# Reading a minibinder interface on Starvation-inducible DNA-binding protein

An exposed leucine lies near the middle of a helical patch on Starvation-inducible DNA-binding protein, with small alanines to one side and acidic side chains to the other. This patch is the target site for a 67-residue minibinder built from an opening loop and three helices. Nothing here has been assayed: the structures and all effects on binding are a model's predictions.

Target sequence: MLDPSRAGDPGLAVTELSDSLNRLLADVFALYLKTKNFHWHMSGPHFRDYHLMLDEQSDQIFAITDDIAERVRKIGGTTLRSIGNIARLQRLRDNDEESVTPHAMLRELHADNLALVAAMLESHDLCDDHADVATASLLENWIDEAQRRAWFLAEAAK

Starting binder: QPLPGDLVLDDDEIMALVDFVRRNPESYARFQVFADANGLGYTDDGKAAFVRWLIALANRAFRARRQ

Here is the predicted structure of the unmutated complex.
Amino acid sequence: MLDPSRAGDPGLAVTELSDSLNRLLADVFALYLKTKNFHWHMSGPHFRDYHLMLDEQSDQIFAITDDIAERVRKIGGTTLRSIGNIARLQRLRDNDEESVTPHAMLRELHADNLALVAAMLESHDLCDDHADVATASLLENWIDEAQRRAWFLAEAAK
Amino acid sequence: QPLPGDLVLDDDEIMALVDFVRRNPESYARFQVFADANGLGYTDDGKAAFVRWLIALANRAFRARRQ
């Protein structure tokens, strides 16, 4: 839903965009750690393929953290300062279970990458509301990357 | 017809995004604004419409970058 007054208020834009991107950043850190967790605890007949795939996906996920945080700073906001901030803001669920099967790991990461797509689509809509084309452009690339990760996970879980 | 480069999600994937909207209070509030403006119920079908609308907005942006 577009509110016509939002496009002309820079203070509201910085607040709303920063809040949205900081929640996204918390989710990205959480997904990074879960992807590494499943990478570390992977086993089974497809171990090498899954172990390597999750390492690659974790690297891709981690790589965008700096971009998100610096975008928040560039537009005049402040960003996350601690693991505690991540824990309070993340929307993705942690998985601390002692035993997760390889198939369950892939299915969970598939759902998490799609949740990240949903989060990014909402941030993208907000960028359109505030005419922040630069942030929107970044999000479009990150959405494509998350969809590709979800695709690989779904195919592997067949 | 989807174009190359469009974000295309199948029905199961749309429902995963619906689950994200359902679980997250800020996302749900934005969905309610959308649903009210479009005469939709607060149902999973309404949430799917919201998600598809967000995808359509993103795809318009993708197509503009490809022009």

That leucine is the target's Leu121, met in the starting design by binder Leu7 and Leu54. Binder helix 1 lays Leu17 and Phe20 across the nonpolar stretch around target Ala118, helix 2 offers polar groups to target Arg23 and Glu122, and helix 3 runs past target Asp125 and Glu140.

Mutations always refer to the binder. Each variant is made from the current lead, the best design so far, and compared with it. The starting design is the first lead.

## The helices around target Ala118, Leu121 and Glu122

The variant F20D/E26Y ranks far worse than the start. In the lead, binder Phe20 covers target Ala115, Ala118 and Ala119 and leans on Arg91, while binder Glu26 forms a salt bridge with target Arg23. The variant cannot be placed reliably on the target, so any explanation is an inference. Aspartate brings a charge to a surface suited to a nonpolar ring, and tyrosine removes the charge that pairs with arginine. Either could be costly.

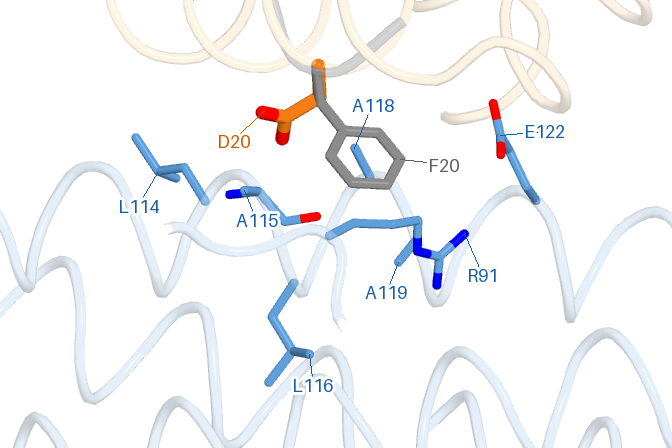
F20D, overlaid on the earlier pose near target Arg91, Ala115, Ala118 and Ala119, with the old side chain gray, the new one orange and target residues blue. Here and below, any dashes link polar atoms that lie close in one sampled model; a bond that most other predictions lack is treated as absent in the text.

A58F, in helix 3, gives a better predicted binder. Alanine only grazes target Leu121 and His124, whereas phenylalanine rests against both and extends to Glu140 and Ile143. Nearby, binder Arg65 gains a hydrogen bond to target His124 and a salt bridge with Asp128, although binder Trp53 and Leu54 lose some packing. The ring probably fills space that a methyl group leaves empty. This variant becomes the current lead.

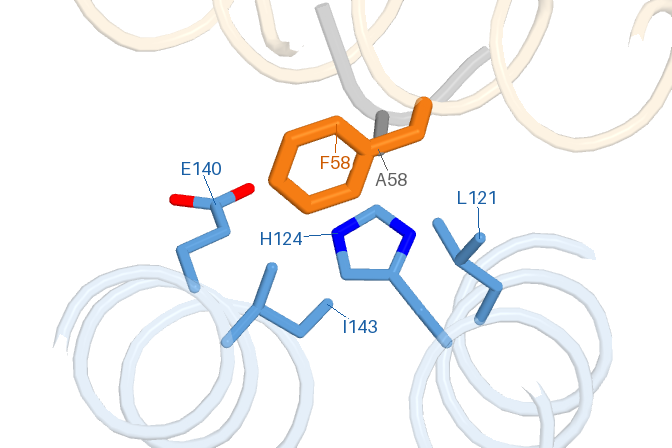
A58F among target Leu121, His124, Glu140 and Ile143.

With S27N in helix 2, the design ranks far worse. Serine hydrogen-bonds to target Glu122; asparagine keeps that bond and adds packing against the same glutamate, and binder Arg30 gains a salt bridge with target Asp125. These contacts do not explain the drop. One possibility is that the position has little room for anything larger than serine.

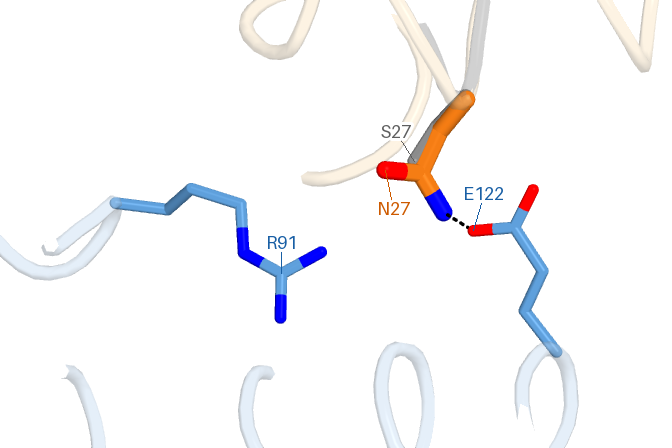
S27N beside target Arg91 and Glu122.

F58H/A61S ranks about level with the current lead. Histidine, another flat ring, still lies against target Leu121, His124 and Glu140, but no longer reaches Ile143. Binder Ser61 hydrogen-bonds to target Asp128, which alanine scarcely touched, while binder Arg65 loses its links to His124 and Asp128. Gains and losses may simply cancel. Neither mutation is carried forward.

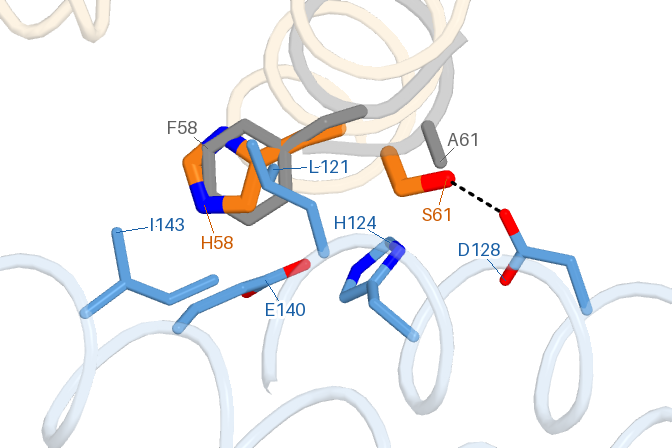
F58H/A61S with target Leu121, His124, Asp128, Glu140 and Ile143.

## The opening loop and the helical face

L9G produces a far poorer predicted binder. In the current lead, this loop leucine only brushes target Gln147, and glycine makes no lasting contact. So small a loss hardly accounts for so large an effect. Glycine does allow a backbone much more freedom, and it may loosen the loop that presents binder Leu7 and Val8 to the target.

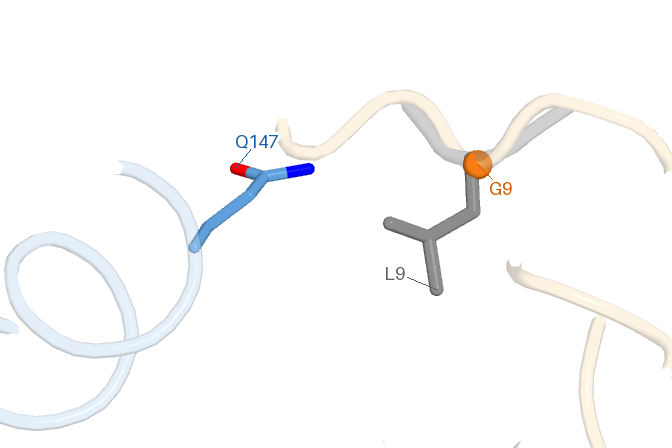
L9G next to target Gln147.

The helix 2 pair E26W/S27R also ranks far worse, and no dependable bound arrangement emerges. The mutations remove the carboxylate that pairs with target Arg23 and the hydroxyl that bonds to target Glu122. Arginine might seem a natural partner for that glutamate, but opposite charges help only if the side chain fits. Crowding and the lost salt bridge are both plausible causes, and this variant cannot separate them.

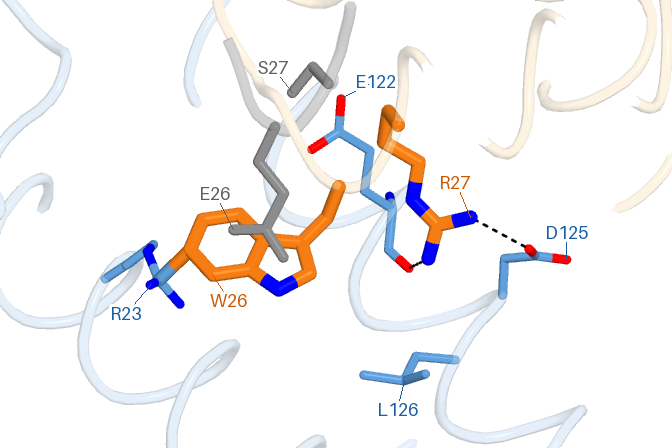
E26W/S27R near target Arg23, Glu122, Asp125 and Leu126.

L17V/F58Q is a poorer predicted binder than the current lead. Binder Leu17 spans target Leu114 and Ala118, while the shorter valine reaches only Ala118. Glutamine at 58 touches the same target residues as phenylalanine, but sets a polar amide near Leu121 and Ile143. Binder Arg65 again lets go of target His124 and Asp128. Reduced nonpolar coverage at either position could be responsible.

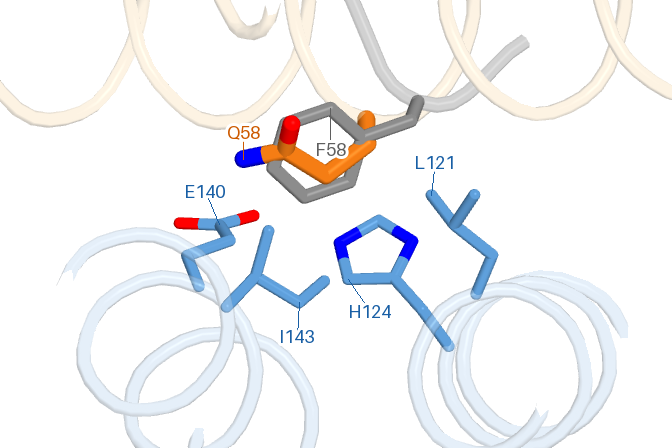
F58Q among target Leu121, His124, Glu140 and Ile143.

Introducing R30Y makes the design rank far worse. Binder Arg30 has only a glancing contact with target Glu122 in the lead, and the tyrosine variant has no trustworthy pose, so contacts offer little explanation. A flexible, positive side chain may suit this acidic neighborhood better than a stiff, neutral ring.

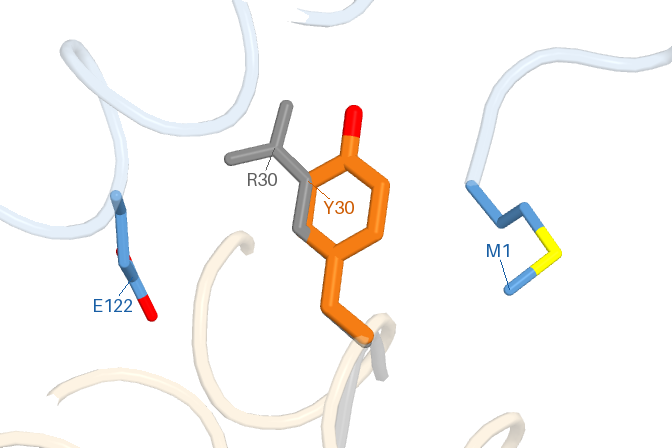
R30Y, overlaid on the earlier pose, with target Met1 and Glu122.

V21H, in helix 1, is a far poorer predicted binder. Valine hardly reaches target Glu122, whereas histidine presses against it and forms a hydrogen bond. As with S27N, added contact with this glutamate accompanies a large drop without explaining it. The bigger, more polar side chain may disturb the binder's own packing or crowd its Ser27.

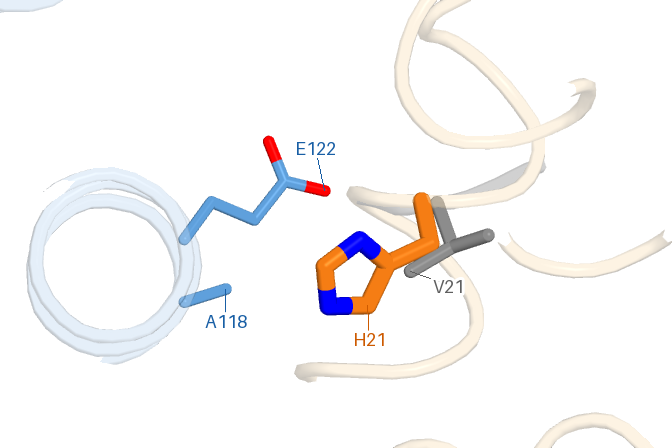
V21H beside target Ala118 and Glu122.

E26D/S27A ranks far worse, and its position on the target is uncertain. Chemically, both changes are small. Aspartate keeps the charge that faces target Arg23 but is one methylene shorter, and alanine lacks only the hydroxyl that bonds to target Glu122. The result suggests that helix 2 depends on precise polar geometry, though the cost could come from either mutation or both.

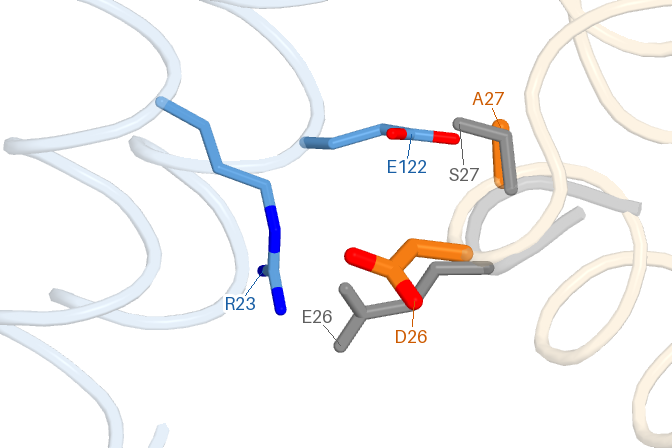
E26D/S27A, overlaid on the earlier pose, with target Arg23 and Glu122.

In the opening loop, L7S yields a poorer predicted binder. Leucine nestles against target Leu121, Ile143 and Gln147, while serine holds no steady contact. The backbone hydrogen bond from binder Val8 to target Gln147 disappears too, suggesting that Leu7 pins the loop in place. New salt bridges from binder Arg30 to target Asp125 and Asp129 do not make up the difference.

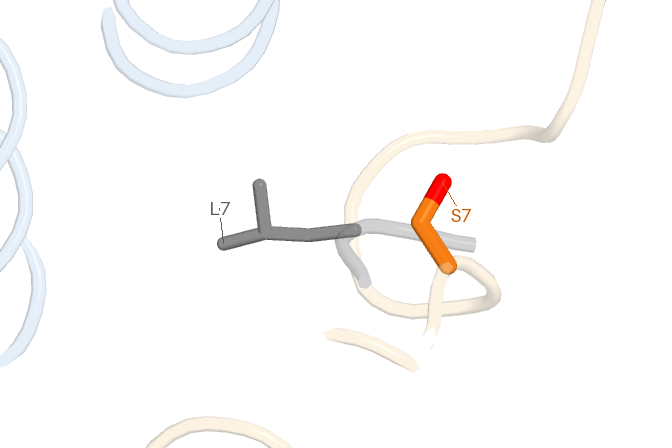
L7S, with the old binder overlaid on the new pose and no target residue near enough to draw.

## Helix 3, its neighbors and the acidic rim

I55V leaves the ranking essentially unchanged. Isoleucine and valine are both branched and nonpolar, and both merely skim target Leu121, so the extra carbon seems to matter little. The salt bridge between binder Arg30 and target Asp125 appears here, as it does in several poorer variants, making it a weak guide to outcome. The current lead still carries only A58F.

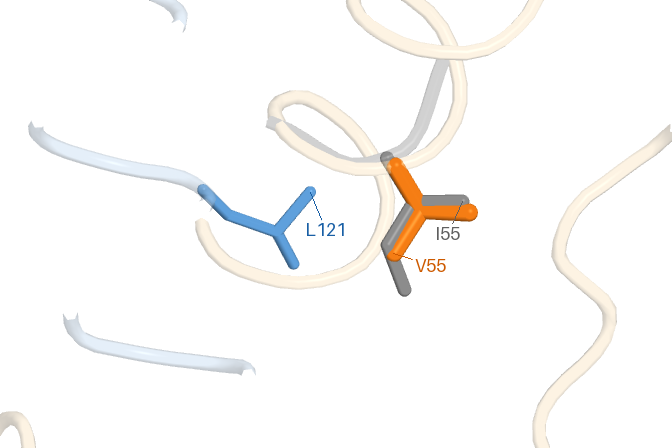
I55V next to target Leu121.

F58R ranks better. Arginine keeps the packing against target Leu121, Glu140 and Ile143, gives up that against His124, and donates a hydrogen bond to the backbone of Glu140. Binder Trp53 and Leu54 regain their contacts with target Asp125 and Leu121, respectively, and binder Arg30 pairs with Asp125, while binder Arg65 loses its bonds to His124 and Asp128. Arginine's long carbon stem can apparently stand in for the ring, with a positive tip that suits the acidic surroundings. Arg58 is carried forward in the new lead.

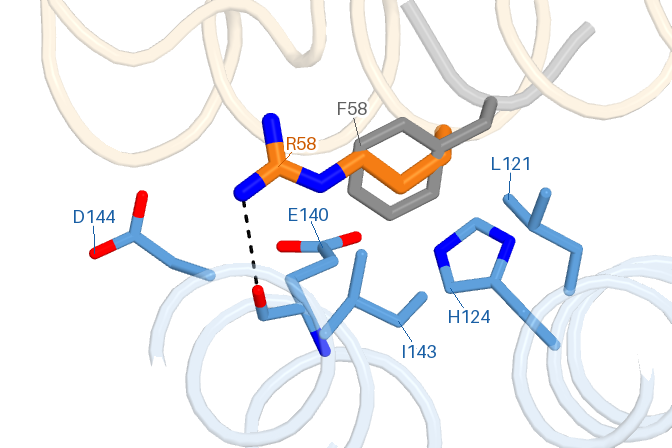
F58R among target Leu121, His124, Glu140, Ile143 and Asp144.

On this background, E26Y alone is a far poorer predicted binder, with no reliable placement on the target. Tyrosine cannot reproduce the salt bridge from binder Glu26 to target Arg23, which probably helps position helix 2. Because the mutation is now isolated, it could by itself account for the earlier F20D/E26Y result, and the separate cost of losing Phe20 remains unknown.

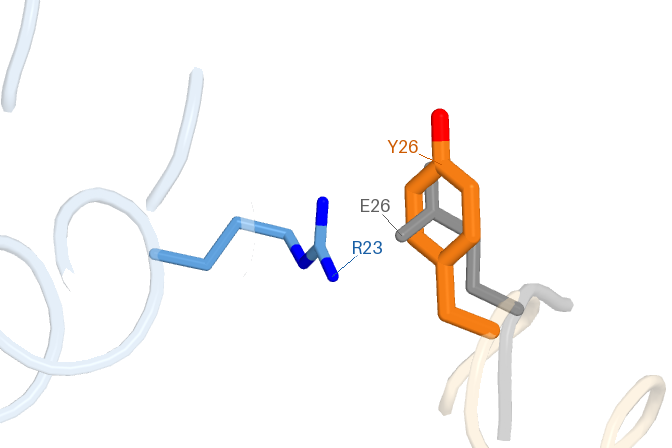
E26Y, overlaid on the earlier pose, beside target Arg23.

A61S by itself ranks about the same as the current lead. Alanine lightly touches target His124 and Glu140, and serine again finds a hydrogen bond to Asp128. Meanwhile binder Leu57 slips off that aspartate, binder Arg30 loses its salt bridge, and binder Arg58 loses its bond to the target backbone. An exposed hydrogen bond competes with water and may bring little net gain. The lead retains Ala61.

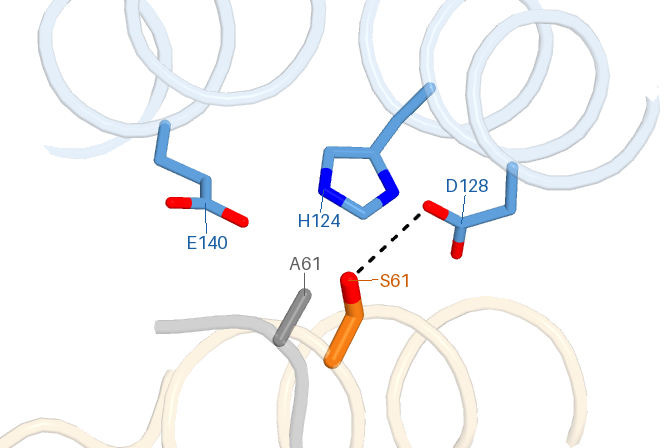
A61S with target His124, Asp128 and Glu140.

Together, A16I/L57R make a better predicted binder. In helix 1, isoleucine keeps alanine's contact with target Leu114 and extends to Ala111. In helix 3, leucine lay against target Asp125 and Asp128 without complementing their charge. Arginine preserves that packing, forms salt bridges with Asp125, Asp128 and Asp129, and hydrogen-bonds to the backbone of Asp125. Binder Arg58 loses its bond to the backbone of target Glu140, so that bond appears dispensable. Both mutations match their local surfaces, but neither is tested alone, so the credit cannot be divided. Both enter the current lead.

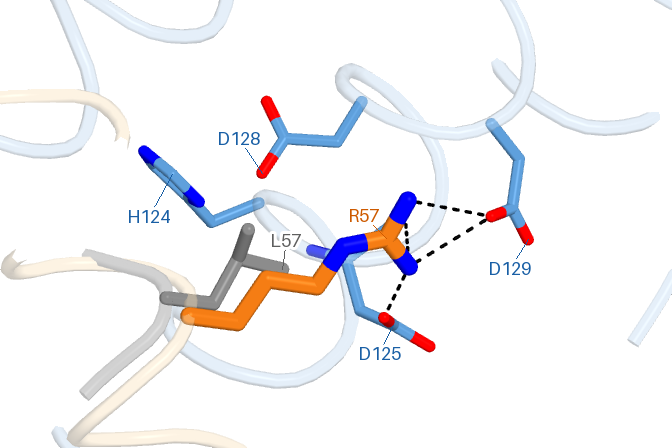
L57R facing target His124, Asp125, Asp128 and Asp129.

V51A/A61S ranks far worse. Neither valine nor alanine at 51 makes steady contact with the target, and Ser61 now finds no partner where alanine grazed target His124, Asp128 and Glu140. Binder Arg57 loses its packing against target Asp128 and its bond to the Asp125 backbone, and binder Arg30 loses its salt bridge. Since A61S was neutral earlier, V51A may be weakening the binder's own fold. However, serine has not been tested alone alongside Arg57, so it cannot be cleared. Neither mutation is kept.

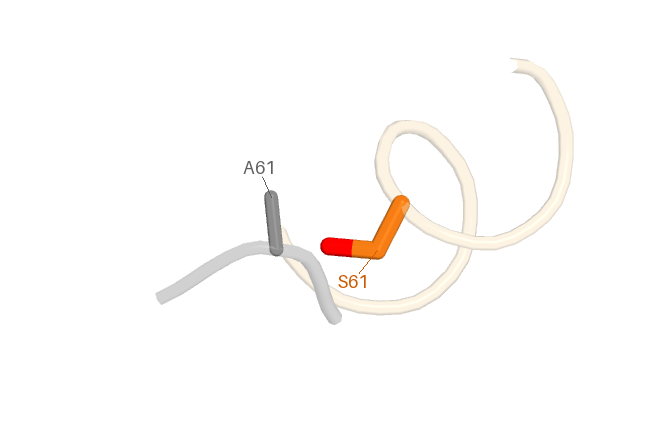
A61S, with the old binder overlaid on the new pose and no target residue close enough to show.

## The whole interface

The best design overall carries A16I/L57R/A58R relative to the start. It is a far better predicted binder than the starting design, and its interface is modelled with confidence.

Final binder: QPLPGDLVLDDDEIMILVDFVRRNPESYARFQVFADANGLGYTDDGKAAFVRWLIARRNRAFRARRQ

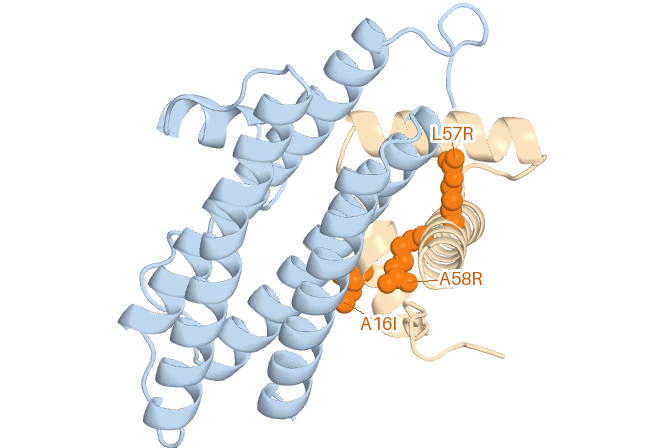
The final complex, with the target pale blue, the binder pale orange and the side chains that differ from the start as orange spheres.

The predictions favor nonpolar side chains over the target's nonpolar stretch. Binder Leu7 sits against target Leu121 and Ile143, while binder Ile16, Leu17 and Phe20 cover the surface from target Ala111 to Ala119, although the evidence for these helix 1 positions comes only from paired mutations. Toward the acidic rim, long positive side chains are preferred: binder Arg30 and Arg57 face the aspartates, and at 58, over target Leu121 and His124, arginine outranks phenylalanine, which outranks alanine.

In helix 2, the predictions favor a glutamate at 26 for target Arg23 and a small serine at 27 for target Glu122. They tolerate valine at 55 and, with Leu57 present, serine at 61. They argue against added bulk near target Glu122, aromatic replacements for binder Glu26 or Arg30, and trimming the loop leucines or, less certainly, Val51, even where the side chain makes little contact with the target.